Engineer: The target is the bacterial small ribosomal subunit protein uS9: MADTLHAVGRRKEAVCRVYLKPGSGKWEINGRTIGDYFPRPALVSSIQLPFSSTDNLGKWDVQANIDGGGSTGQAGALRLAIARALVKSDETYRRRLRELGLLTRDARAVERKKPGRPKARKRFQFSKR

The starting nanobody is: QVQLQESGGGLVQPGGSLRLSCAASGSGSYILKMGWYRQAPGKQREQVATITIFGHARYADSVKGRFTISRDNAKNTVYLQMNSLKPEDTAVYYCNAFFLEYGFEVRQSWGQGTQVTVSS

Structure prediction before any mutation:
């Protein structure tokens, strides 16, 4: 019990409650494995980003209950919940996770100025699907 | 699964430079993060630099400012540019990758290592 960290993340209509404990990288999402629940590697890689950014890949067992929204929103909610739980494990993670935008509910609301206009210039090196 | 092949090691004088390469191969795998670790004789393996699929790099304090990790996403290859090399950088350098396998479980793979020797 003392080793279990929990947090909530929300993205659009999706809400995710996550429970982390030190472990071997096992996942249970609404009673299913991560690959069963999110059968797209791009979404799984996004969900893993808080772990990959803090050198925590494969070090935590994850249990999550997700409700509402679609799969992309649910992936975002889960990612946010994981990032928040990691900060509870070690406060020094907060700056790195914040710098990468992983503690922000909706960092992609940049098109609100002119609906339907092209988005702001993208800045990324690679996206693999 | 993922197989890693390092290259670019060798003997270099202090102050010199080397560029290590690590090519990843393996059908059906999705790489999350790659990196370089090193192990000097009688010491534990230590992390040198890592880079995520999204380009987020991390460095050990002992190499920050001297080493640069980069990635060629089209070739699934990671590079370590090592400048201003010191004798204490002498070690076997290992490439490491974290990847998704079928079932989307996170797995690790290690290369066989490439020797870097910094000596006058």
């Amino acid at each position: 019990m003392a080793d279990t960290l929990h947090a909530v993340g929300r993205r659009k209509e999706a809400v995710c409650r996550v429970y982390l404990k030190p472990g071997s990288g096992k996942w249970e999402i609404n009673g299913r494995t991560i690959g069963d629940y999110f059968p797209r590697p791009a979404l799984v890689s996004s969900i893993q980003l808080p772990f990959s950014s803090t050198d925590n890949l494969g070090k935590w067992d994850v249990q999550a209950n997700i409700d509402g929204g679609g799969s992309t929103g649910q992936a975002g909610a889960l990612r946010l919940a994981i990032a928040r739980a990691l900060v509870k494990s070690d406060e020094t993670y907060r700056r790195r996770l914040r710098e990468l935008g992983l503690l922000t509910r909706d960092a992609r609301a940049v098109e609100r100025k002119k609906p339907g206009r092209p988005k702001a210039r993208k800045r990324f090196q690679f996206s693999k699907r | 699964q993922v197989q890693l092949q390092e290259s670019g090691g060798g003997l270099v004088q202090p102050g010199g430079s080397l560029r290590l390469s690590c090519a990843a191969s393996g059908s059906g795998s999705y790489i999350l993060k790659m990196g370089w670790y090193r192990q000097a004789p009688g010491k534990q393996r230590e992390q040198v630099a890592t880079i995520t699929i999204f380009g987020h790099a991390r460095y050990a304090d002992s190499v920050k400012g001297r080493f640069t990790i980069s990635r060629d996403n089209a070739k699934n290859t990671v590079y370590l540019q090592m400048n201003s090399l010191k004798p204490e950088d002498t070690a076997v350098y290992y490439c490491n990758a974290f990847f998704l396998e079928y079932g989307f479980e996170v797995r690790q793979s290690w290369g066989q290592g490439t020797q870097v020797t910094v000596s006058s």

Analyst: All structures and binding outcomes here are computed rather than measured.

Engineer: Numbering each chain sequentially, would the substitution V106H be a step backward for this binder?

Analyst: Yes, predicted binding worsens sharply. Val106, in the binder's CDR3, rests against Leu57 in a target loop. With histidine there, no reliable bound arrangement emerges. A larger, more polar ring is probably a poor partner for that leucine. The starting design remains the current lead.

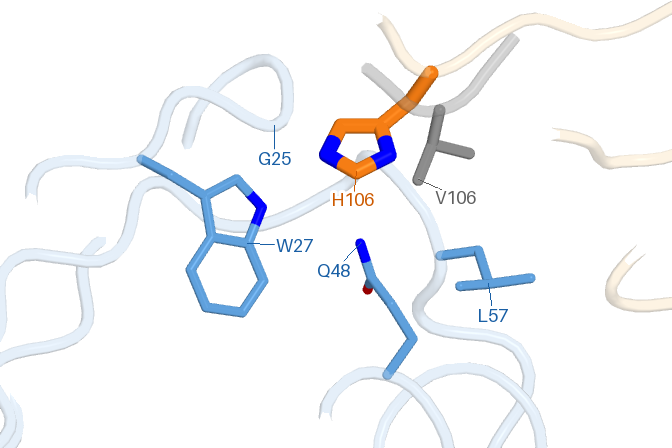
V106H overlaid on the earlier pose, with the old side chain gray, the new one orange, and target Trp27, Gln48 and Leu57 blue. Throughout, dashed lines are the polar contacts of just the one model drawn; a bond that most other predictions lack is treated as absent in the text.

Engineer: Is binding increased, decreased or unchanged by K33R together with R58Q?

Analyst: Greatly decreased, in the prediction. The binder's Lys33 in CDR1 and Arg58 in CDR2 both form salt bridges with target Asp55. Lys33 also touches target Leu57, while Arg58 hydrogen-bonds to the backbone of target Ser53 and lies against target Arg96. Glutamine would remove the like-charge pairing with Arg96 but sacrifice a salt bridge, and Arg33 keeps its charge in a bulkier shape. The variant has no dependable pose, and neither substitution can be blamed alone.

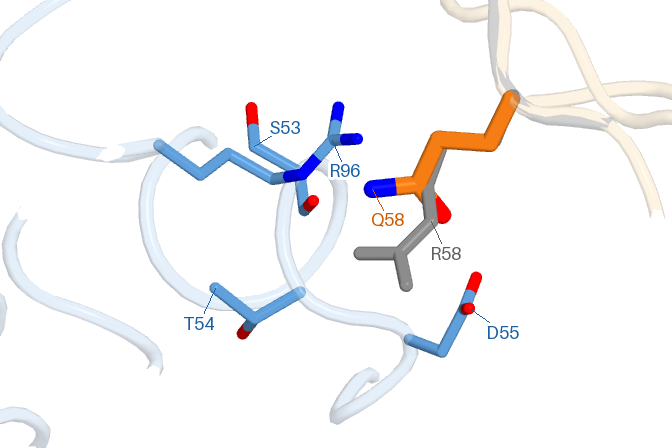
R58Q overlaid on the earlier pose, near target Ser53, Asp55 and Arg96.

Engineer: How should the F104L variant rank against the current lead?

Analyst: Far below it in predicted binding. Phe104 in CDR3 spreads across the target's Gly35, Pro39, Arg40, Pro41 and Val44. With leucine, the binder cannot be placed with confidence. Aromatic rings sit well against prolines, and this particular lead may depend on that broad face to settle into position.

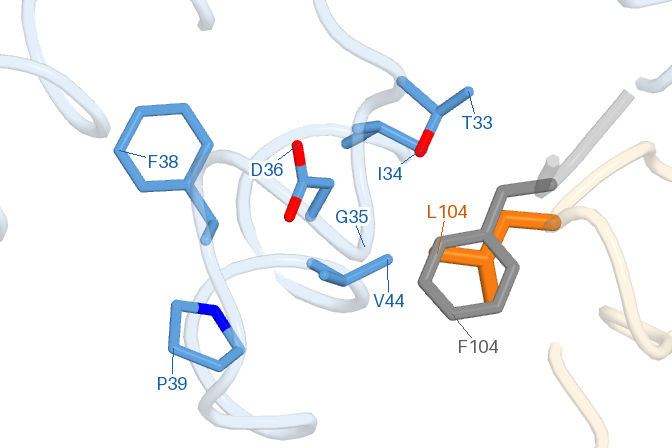
F104L beside target Gly35, Phe38, Pro39 and Val44.

Engineer: Is the effect of L100V on affinity positive, negative or null?

Analyst: Strongly negative, as modelled. The binder's Leu100, in CDR3, meets Val44 on a target helix, and the valine variant finds no convincing pose. Valine is still hydrophobic, but it is shorter and branches next to the backbone, so it may fail to reach the helix or may alter the loop's shape.

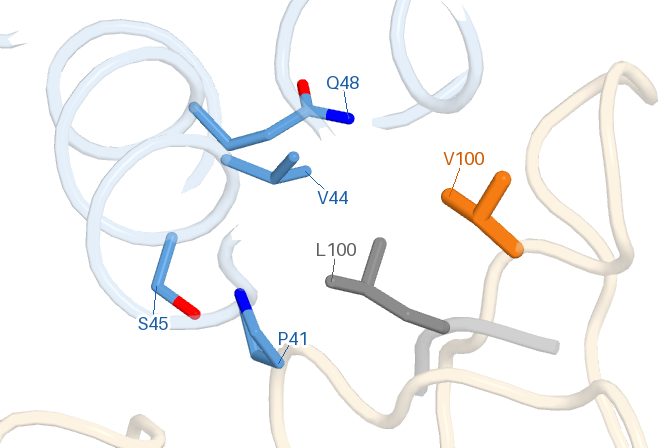
L100V with target Pro41, Val44, Ser45 and Gln48.

Engineer: Is binding preserved in a variant carrying T52N and F104L?

Analyst: No, it is predicted to fall steeply. In the current lead, Thr52 of CDR2 sits against target Ser52, and binder Phe104 covers the patch around target Pro41. The variant's placement is too uncertain to read new contacts. F104L alone already harms this lead, so the trial says little about the asparagine.

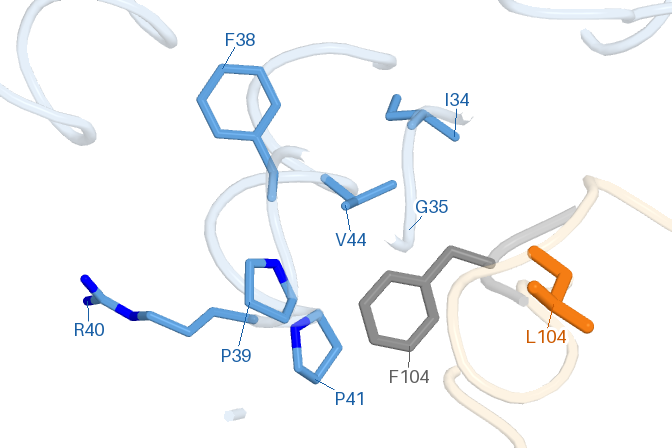
F104L overlaid on the earlier pose, among target Gly35, Pro39, Arg40, Pro41 and Val44.

Engineer: Suppose Y30R and F98Y were present. Would this become a poorer binder?

Analyst: Yes, a poorer one by prediction. Tyr30 in CDR1 lies against target Pro41 and Ser45, whereas arginine keeps only the proline contact. In CDR3, Tyr98 meets target Leu57 just as Phe98 does. Elsewhere, binder Phe104 loses touch with target Pro39. Thinner packing around the start of that helix could explain the decline, although the added hydroxyl at binder position 98 may also contribute.

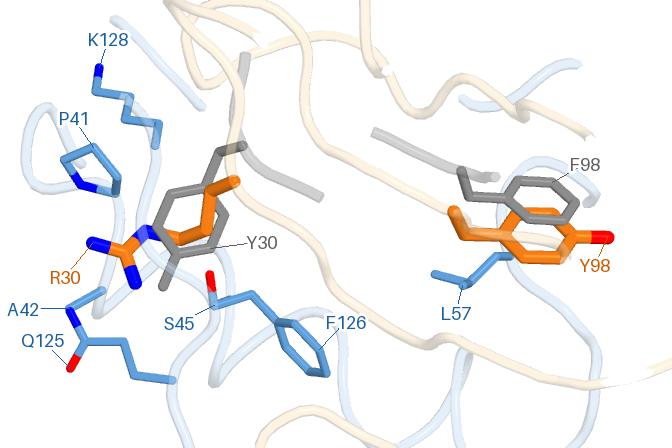
Y30R and F98Y with target residues including Pro41, Ser45 and Leu57.

Engineer: Would T52N by itself be a step backward?

Analyst: Yes, computed binding worsens a great deal. Binder Thr52 fits against Ser52 on a target helix, and asparagine leaves the complex without a trustworthy pose. Both side chains are polar, so the likely issue is shape: threonine is compact and carries a methyl group, while asparagine extends a flat amide that needs hydrogen-bond partners.

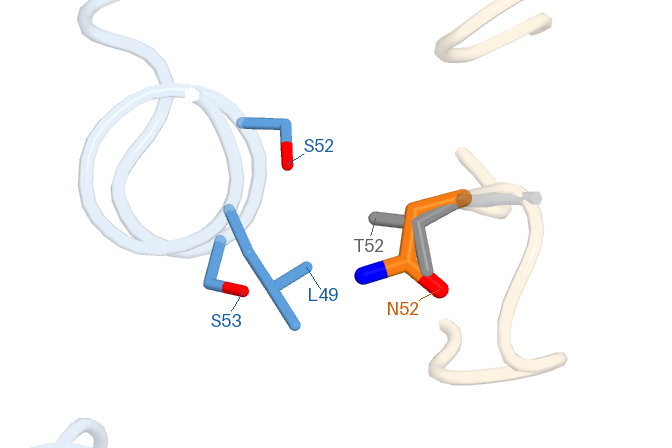
T52N overlaid on the earlier pose, facing target Leu49, Ser52 and Ser53.

Engineer: Classify the effect of F98Y plus F104L on binding as increased, decreased or unchanged.

Analyst: Decreased, by a wide predicted margin. These CDR3 phenylalanines touch different areas, Phe98 at target Leu57 and Phe104 around target Pro39 and Pro41. No clear bound arrangement appears for the pair. Since F104L is enough to cause such a loss in this lead, the tyrosine's own effect stays unresolved.

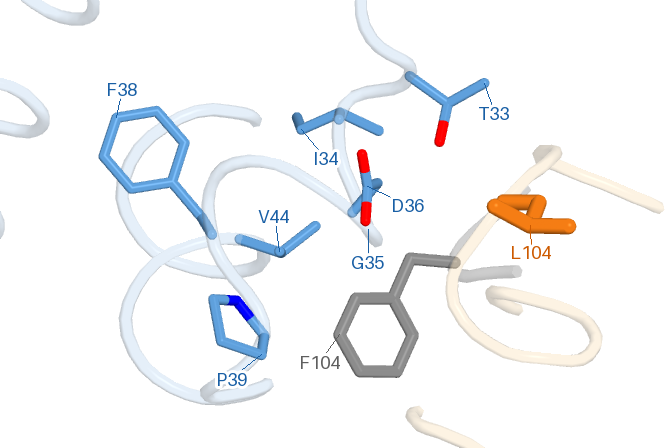
F104L near target Ile34, Gly35, Pro39 and Val44.

Engineer: Where does F104P rank relative to the current lead?

Analyst: Far below it, according to the prediction. The substitution removes the ring that lies over the target's Gly35, Pro39 and their neighbors, and no reliable pose remains. Proline has little reach and restricts the backbone, so it may both uncover that patch and bend CDR3.

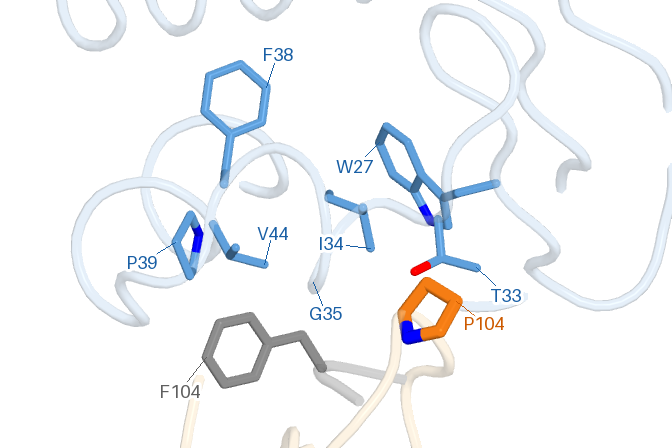
F104P overlaid on the earlier pose, with target Gly35, Phe38, Pro39 and Val44.

Engineer: Taken together, do H56Y and V106F have a positive, negative or null effect on affinity?

Analyst: A large negative one is expected. His56 in CDR2 touches the target's Leu49 and Leu100, while binder Val106 touches target Leu57. Both replacements are bigger, and the variant cannot be positioned with any certainty. Aromatic rings often suit leucines, so crowding is a plausible cause, but it could arise at either site.

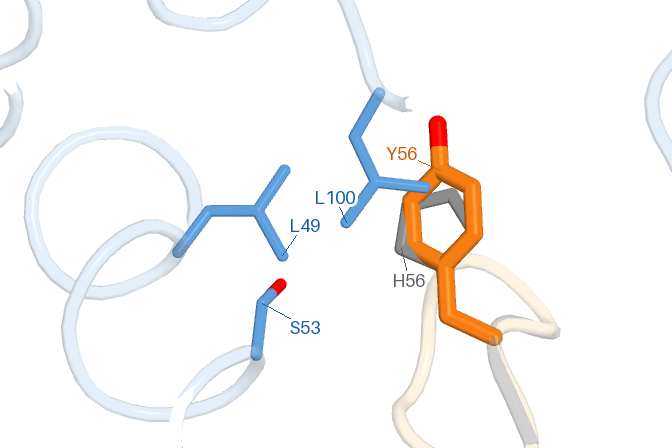
H56Y overlaid on the earlier pose, beside target Leu49, Ser53 and Leu100.

Engineer: Is binding to the target preserved with F54Y?

Analyst: Preserved and improved, in the prediction. Phe54 in CDR2 leans on target Leu49. Tyrosine keeps that contact and also reaches target Lys114, although binder His56 loses its own contact with Leu49. The ring presumably maintains the hydrophobic packing while the hydroxyl offers a polar tip better suited to a lysine's surroundings. No hydrogen bond to the lysine is evident. The F54Y variant becomes the current lead.

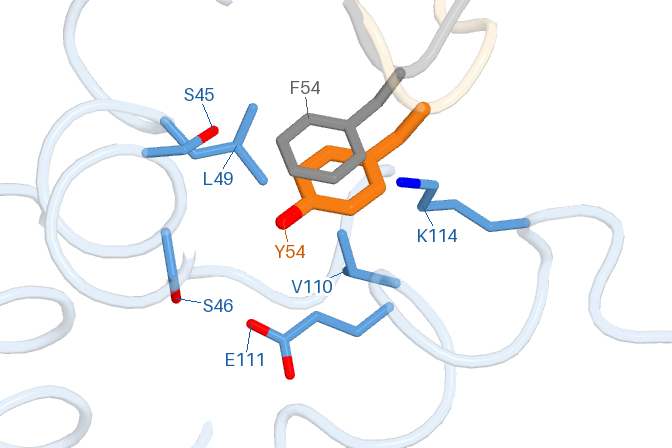
F54Y with target Ser46, Leu49, Glu111 and Lys114.

Engineer: Suppose F104L were added to this lead. Would it bind more poorly?

Analyst: No, it is predicted to be about as good as before. In the lead carrying Tyr54, binder Phe104 rests only on target Gly35, while leucine touches target Gly35, Pro39, Pro41 and Val44. The wider contact brings no clear gain. Still, the same substitution is very damaging in the starting design, which suggests that Tyr54 makes the binder less reliant on a ring here. The current lead keeps Phe104.

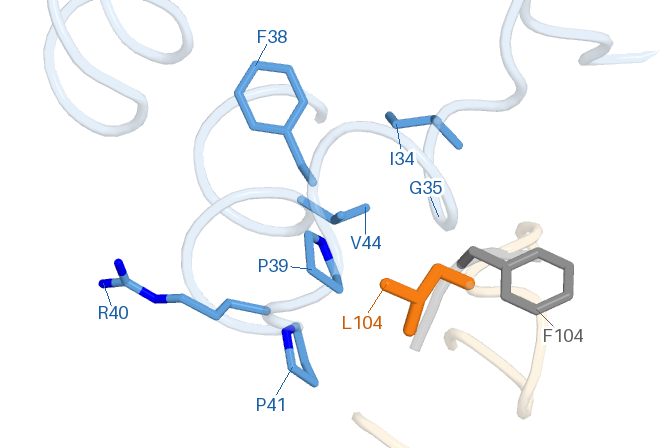
F104L among target Gly35, Pro39, Pro41 and Val44.

Engineer: Would K33Y set the binder back?

Analyst: Yes, modelled binding becomes much worse. In the current lead, Lys33 of CDR1 forms a salt bridge with target Asp55, donates a hydrogen bond to the backbone of target Ser52, and lies along target Leu57. The tyrosine variant has no credible pose. A neutral, rigid ring cannot supply the salt bridge and probably fits badly where a flexible lysine threads in.

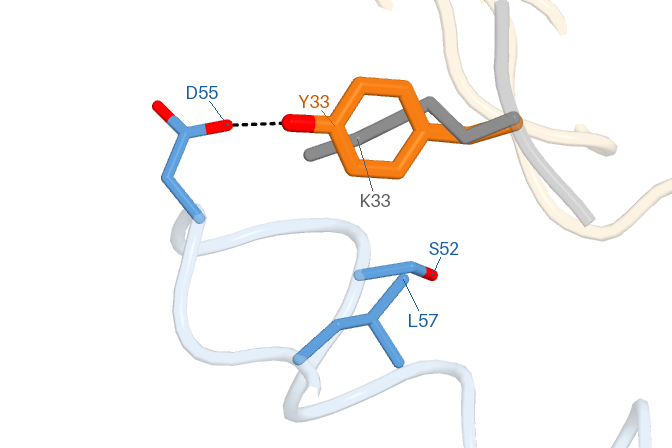
K33Y with target Ser52, Asp55 and Leu57.

Engineer: Does Y54R leave binding increased, decreased or unchanged?

Analyst: Decreased, as computed. Arginine at this CDR2 position still touches target Leu49, but it gives up the tyrosine's contact with target Lys114 and brings a positive charge close to target Arg79. Repulsion and the loss of the aromatic face are both likely costs. Tyr54 stays.

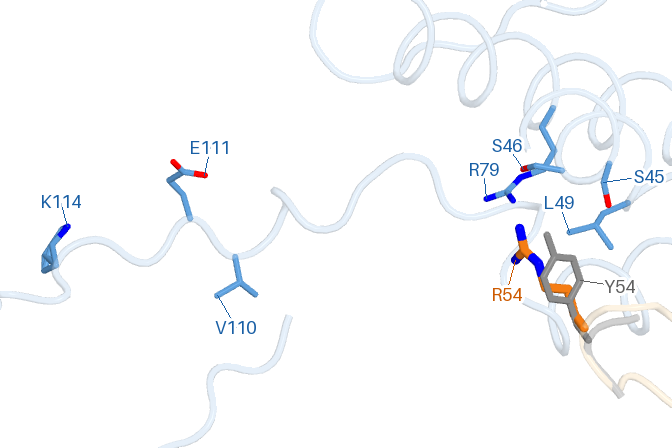
Y54R with target Leu49, Arg79 and Lys114.

Engineer: How should Y30W be ranked against the current lead?

Analyst: Far below it for predicted binding. Tyr30 in CDR1 sits on the target helix at Pro41 and Ser45, and tryptophan yields no well-defined complex. Being aromatic is apparently not enough here. The larger double ring may not fit, or the tyrosine's hydroxyl may matter in a way the contacts do not reveal.

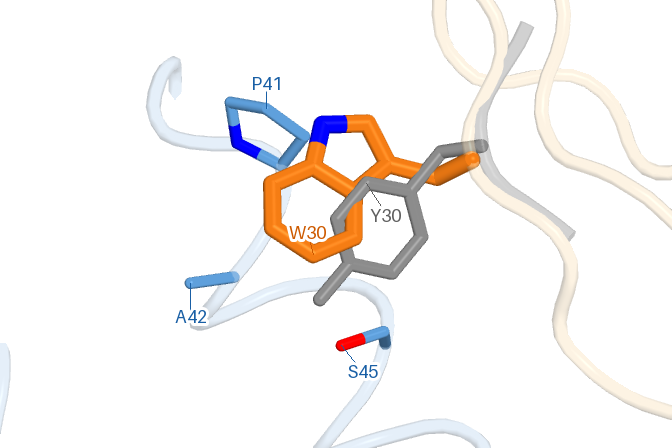
Y30W beside target Pro41, Ala42 and Ser45.

Engineer: Is the combined effect of E101D and G103N on affinity positive, negative or null?

Analyst: Positive, by prediction. Both lie in CDR3. Neither glutamate nor aspartate at position 101 holds a steady contact with the target, and Asn103 only grazes target Gly35, where the binder's glycine has no lasting contact. Meanwhile, binder His56 regains target Leu49. The direct contacts hardly explain the gain. Replacing glycine might steady the loop, but neither substitution is isolated. Both join Tyr54 in the current lead.

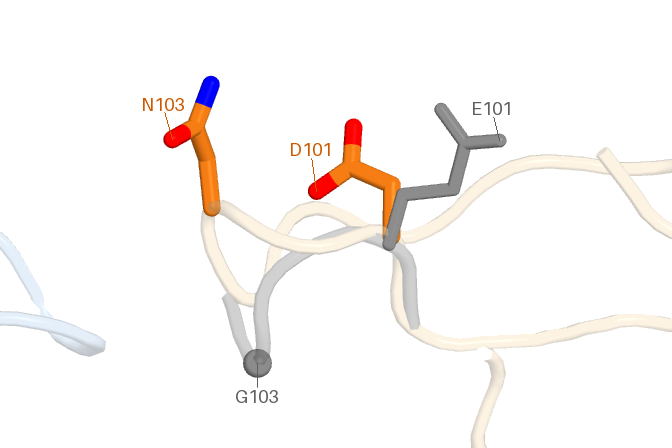
E101D and G103N, with the old binder overlaid on the new pose and no target residue near enough to draw.

Engineer: Does the N103Q variant preserve binding?

Analyst: Yes, predicted binding is essentially preserved. Glutamine carries the same amide on a longer side chain and, like asparagine, only brushes target Gly35. This CDR3 position seems peripheral enough that the extra length makes little difference. The current lead retains Asn103.

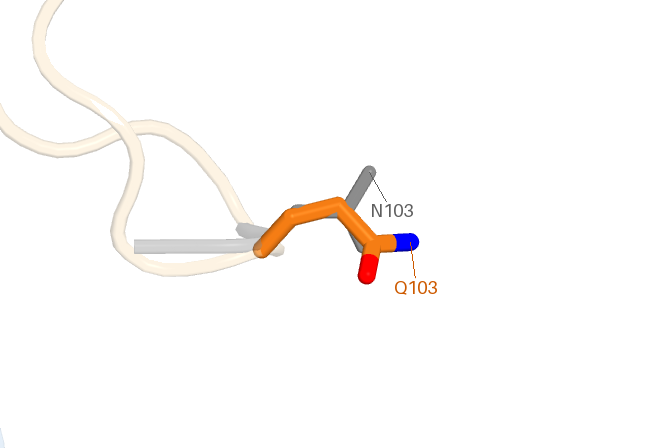
N103Q, with no target residue close enough to be shown.

Engineer: Suppose A57T were present. Would the nanobody become a poorer binder?

Analyst: No, it is expected to do about as well. Ala57 in CDR2 hydrogen-bonds to target Arg96 through its backbone, and threonine keeps that bond, which probably explains the tolerance. The pose shifts and binder Arg58 gains packing against target Asp55, without a clear benefit. Ala57 stays.

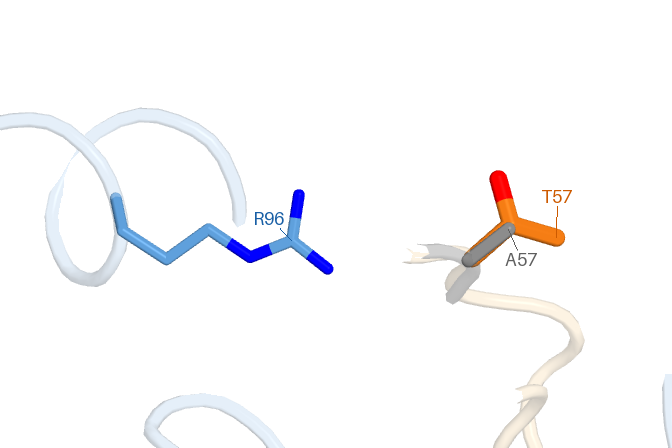
A57T next to target Arg96.

Engineer: Which design is best overall?

Analyst: The one carrying F54Y, E101D and G103N. Its predicted binding is far better than that of the starting design, and its modelled interface is moderately confident. Its sequence is: QVQLQESGGGLVQPGGSLRLSCAASGSGSYILKMGWYRQAPGKQREQVATITIYGHARYADSVKGRFTISRDNAKNTVYLQMNSLKPEDTAVYYCNAFFLDYNFEVRQSWGQGTQVTVSS

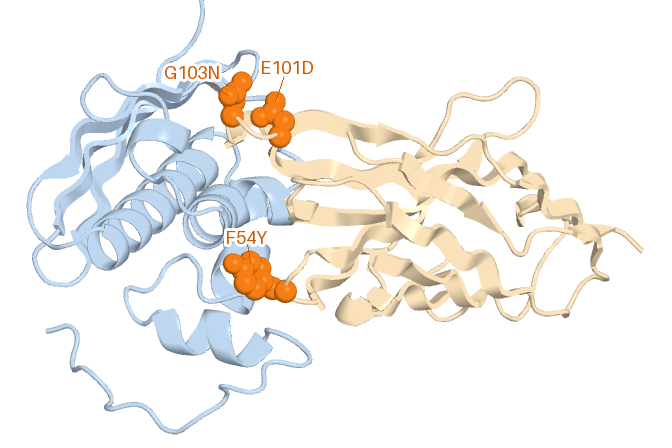
The whole final complex, with the target pale blue, the binder pale orange, and the side chains changed by F54Y, E101D and G103N as orange spheres.

Engineer: What does this target want from a binder?

Analyst: The predictions favor polar partners for target Asp55, surrounded by closely fitted packing. Binder Lys33 and Arg58 supply salt bridges to it, and framework Gln47 adds a hydrogen bond. Nearby, the binder's hydrophobic Leu32, Phe98 and Val106 gather on target Leu57.

Along the target's helical surface, they favor tyrosine at binder position 30, a compact threonine at 52 and leucine's reach at 100. Binder Tyr54 and His56 cover target Leu49. Tyrosine does best among the residues tried at 54, although its contact with target Lys114 does not persist in the final model. Binder position 104 suits a sizeable hydrophobic side chain, with leucine matching phenylalanine only once Tyr54 is present. The binder's Asp101 and Asn103 are favored as a pair, with room for glutamine at 103, and position 57 accepts threonine.

The predictions argue against tyrosine in place of binder Lys33, a positive charge at 54, tryptophan at 30, asparagine at 52, valine at 100, proline at 104 and histidine at 106. Several of those are tried only in the starting design, and tolerance at one position can change with the rest of the binder.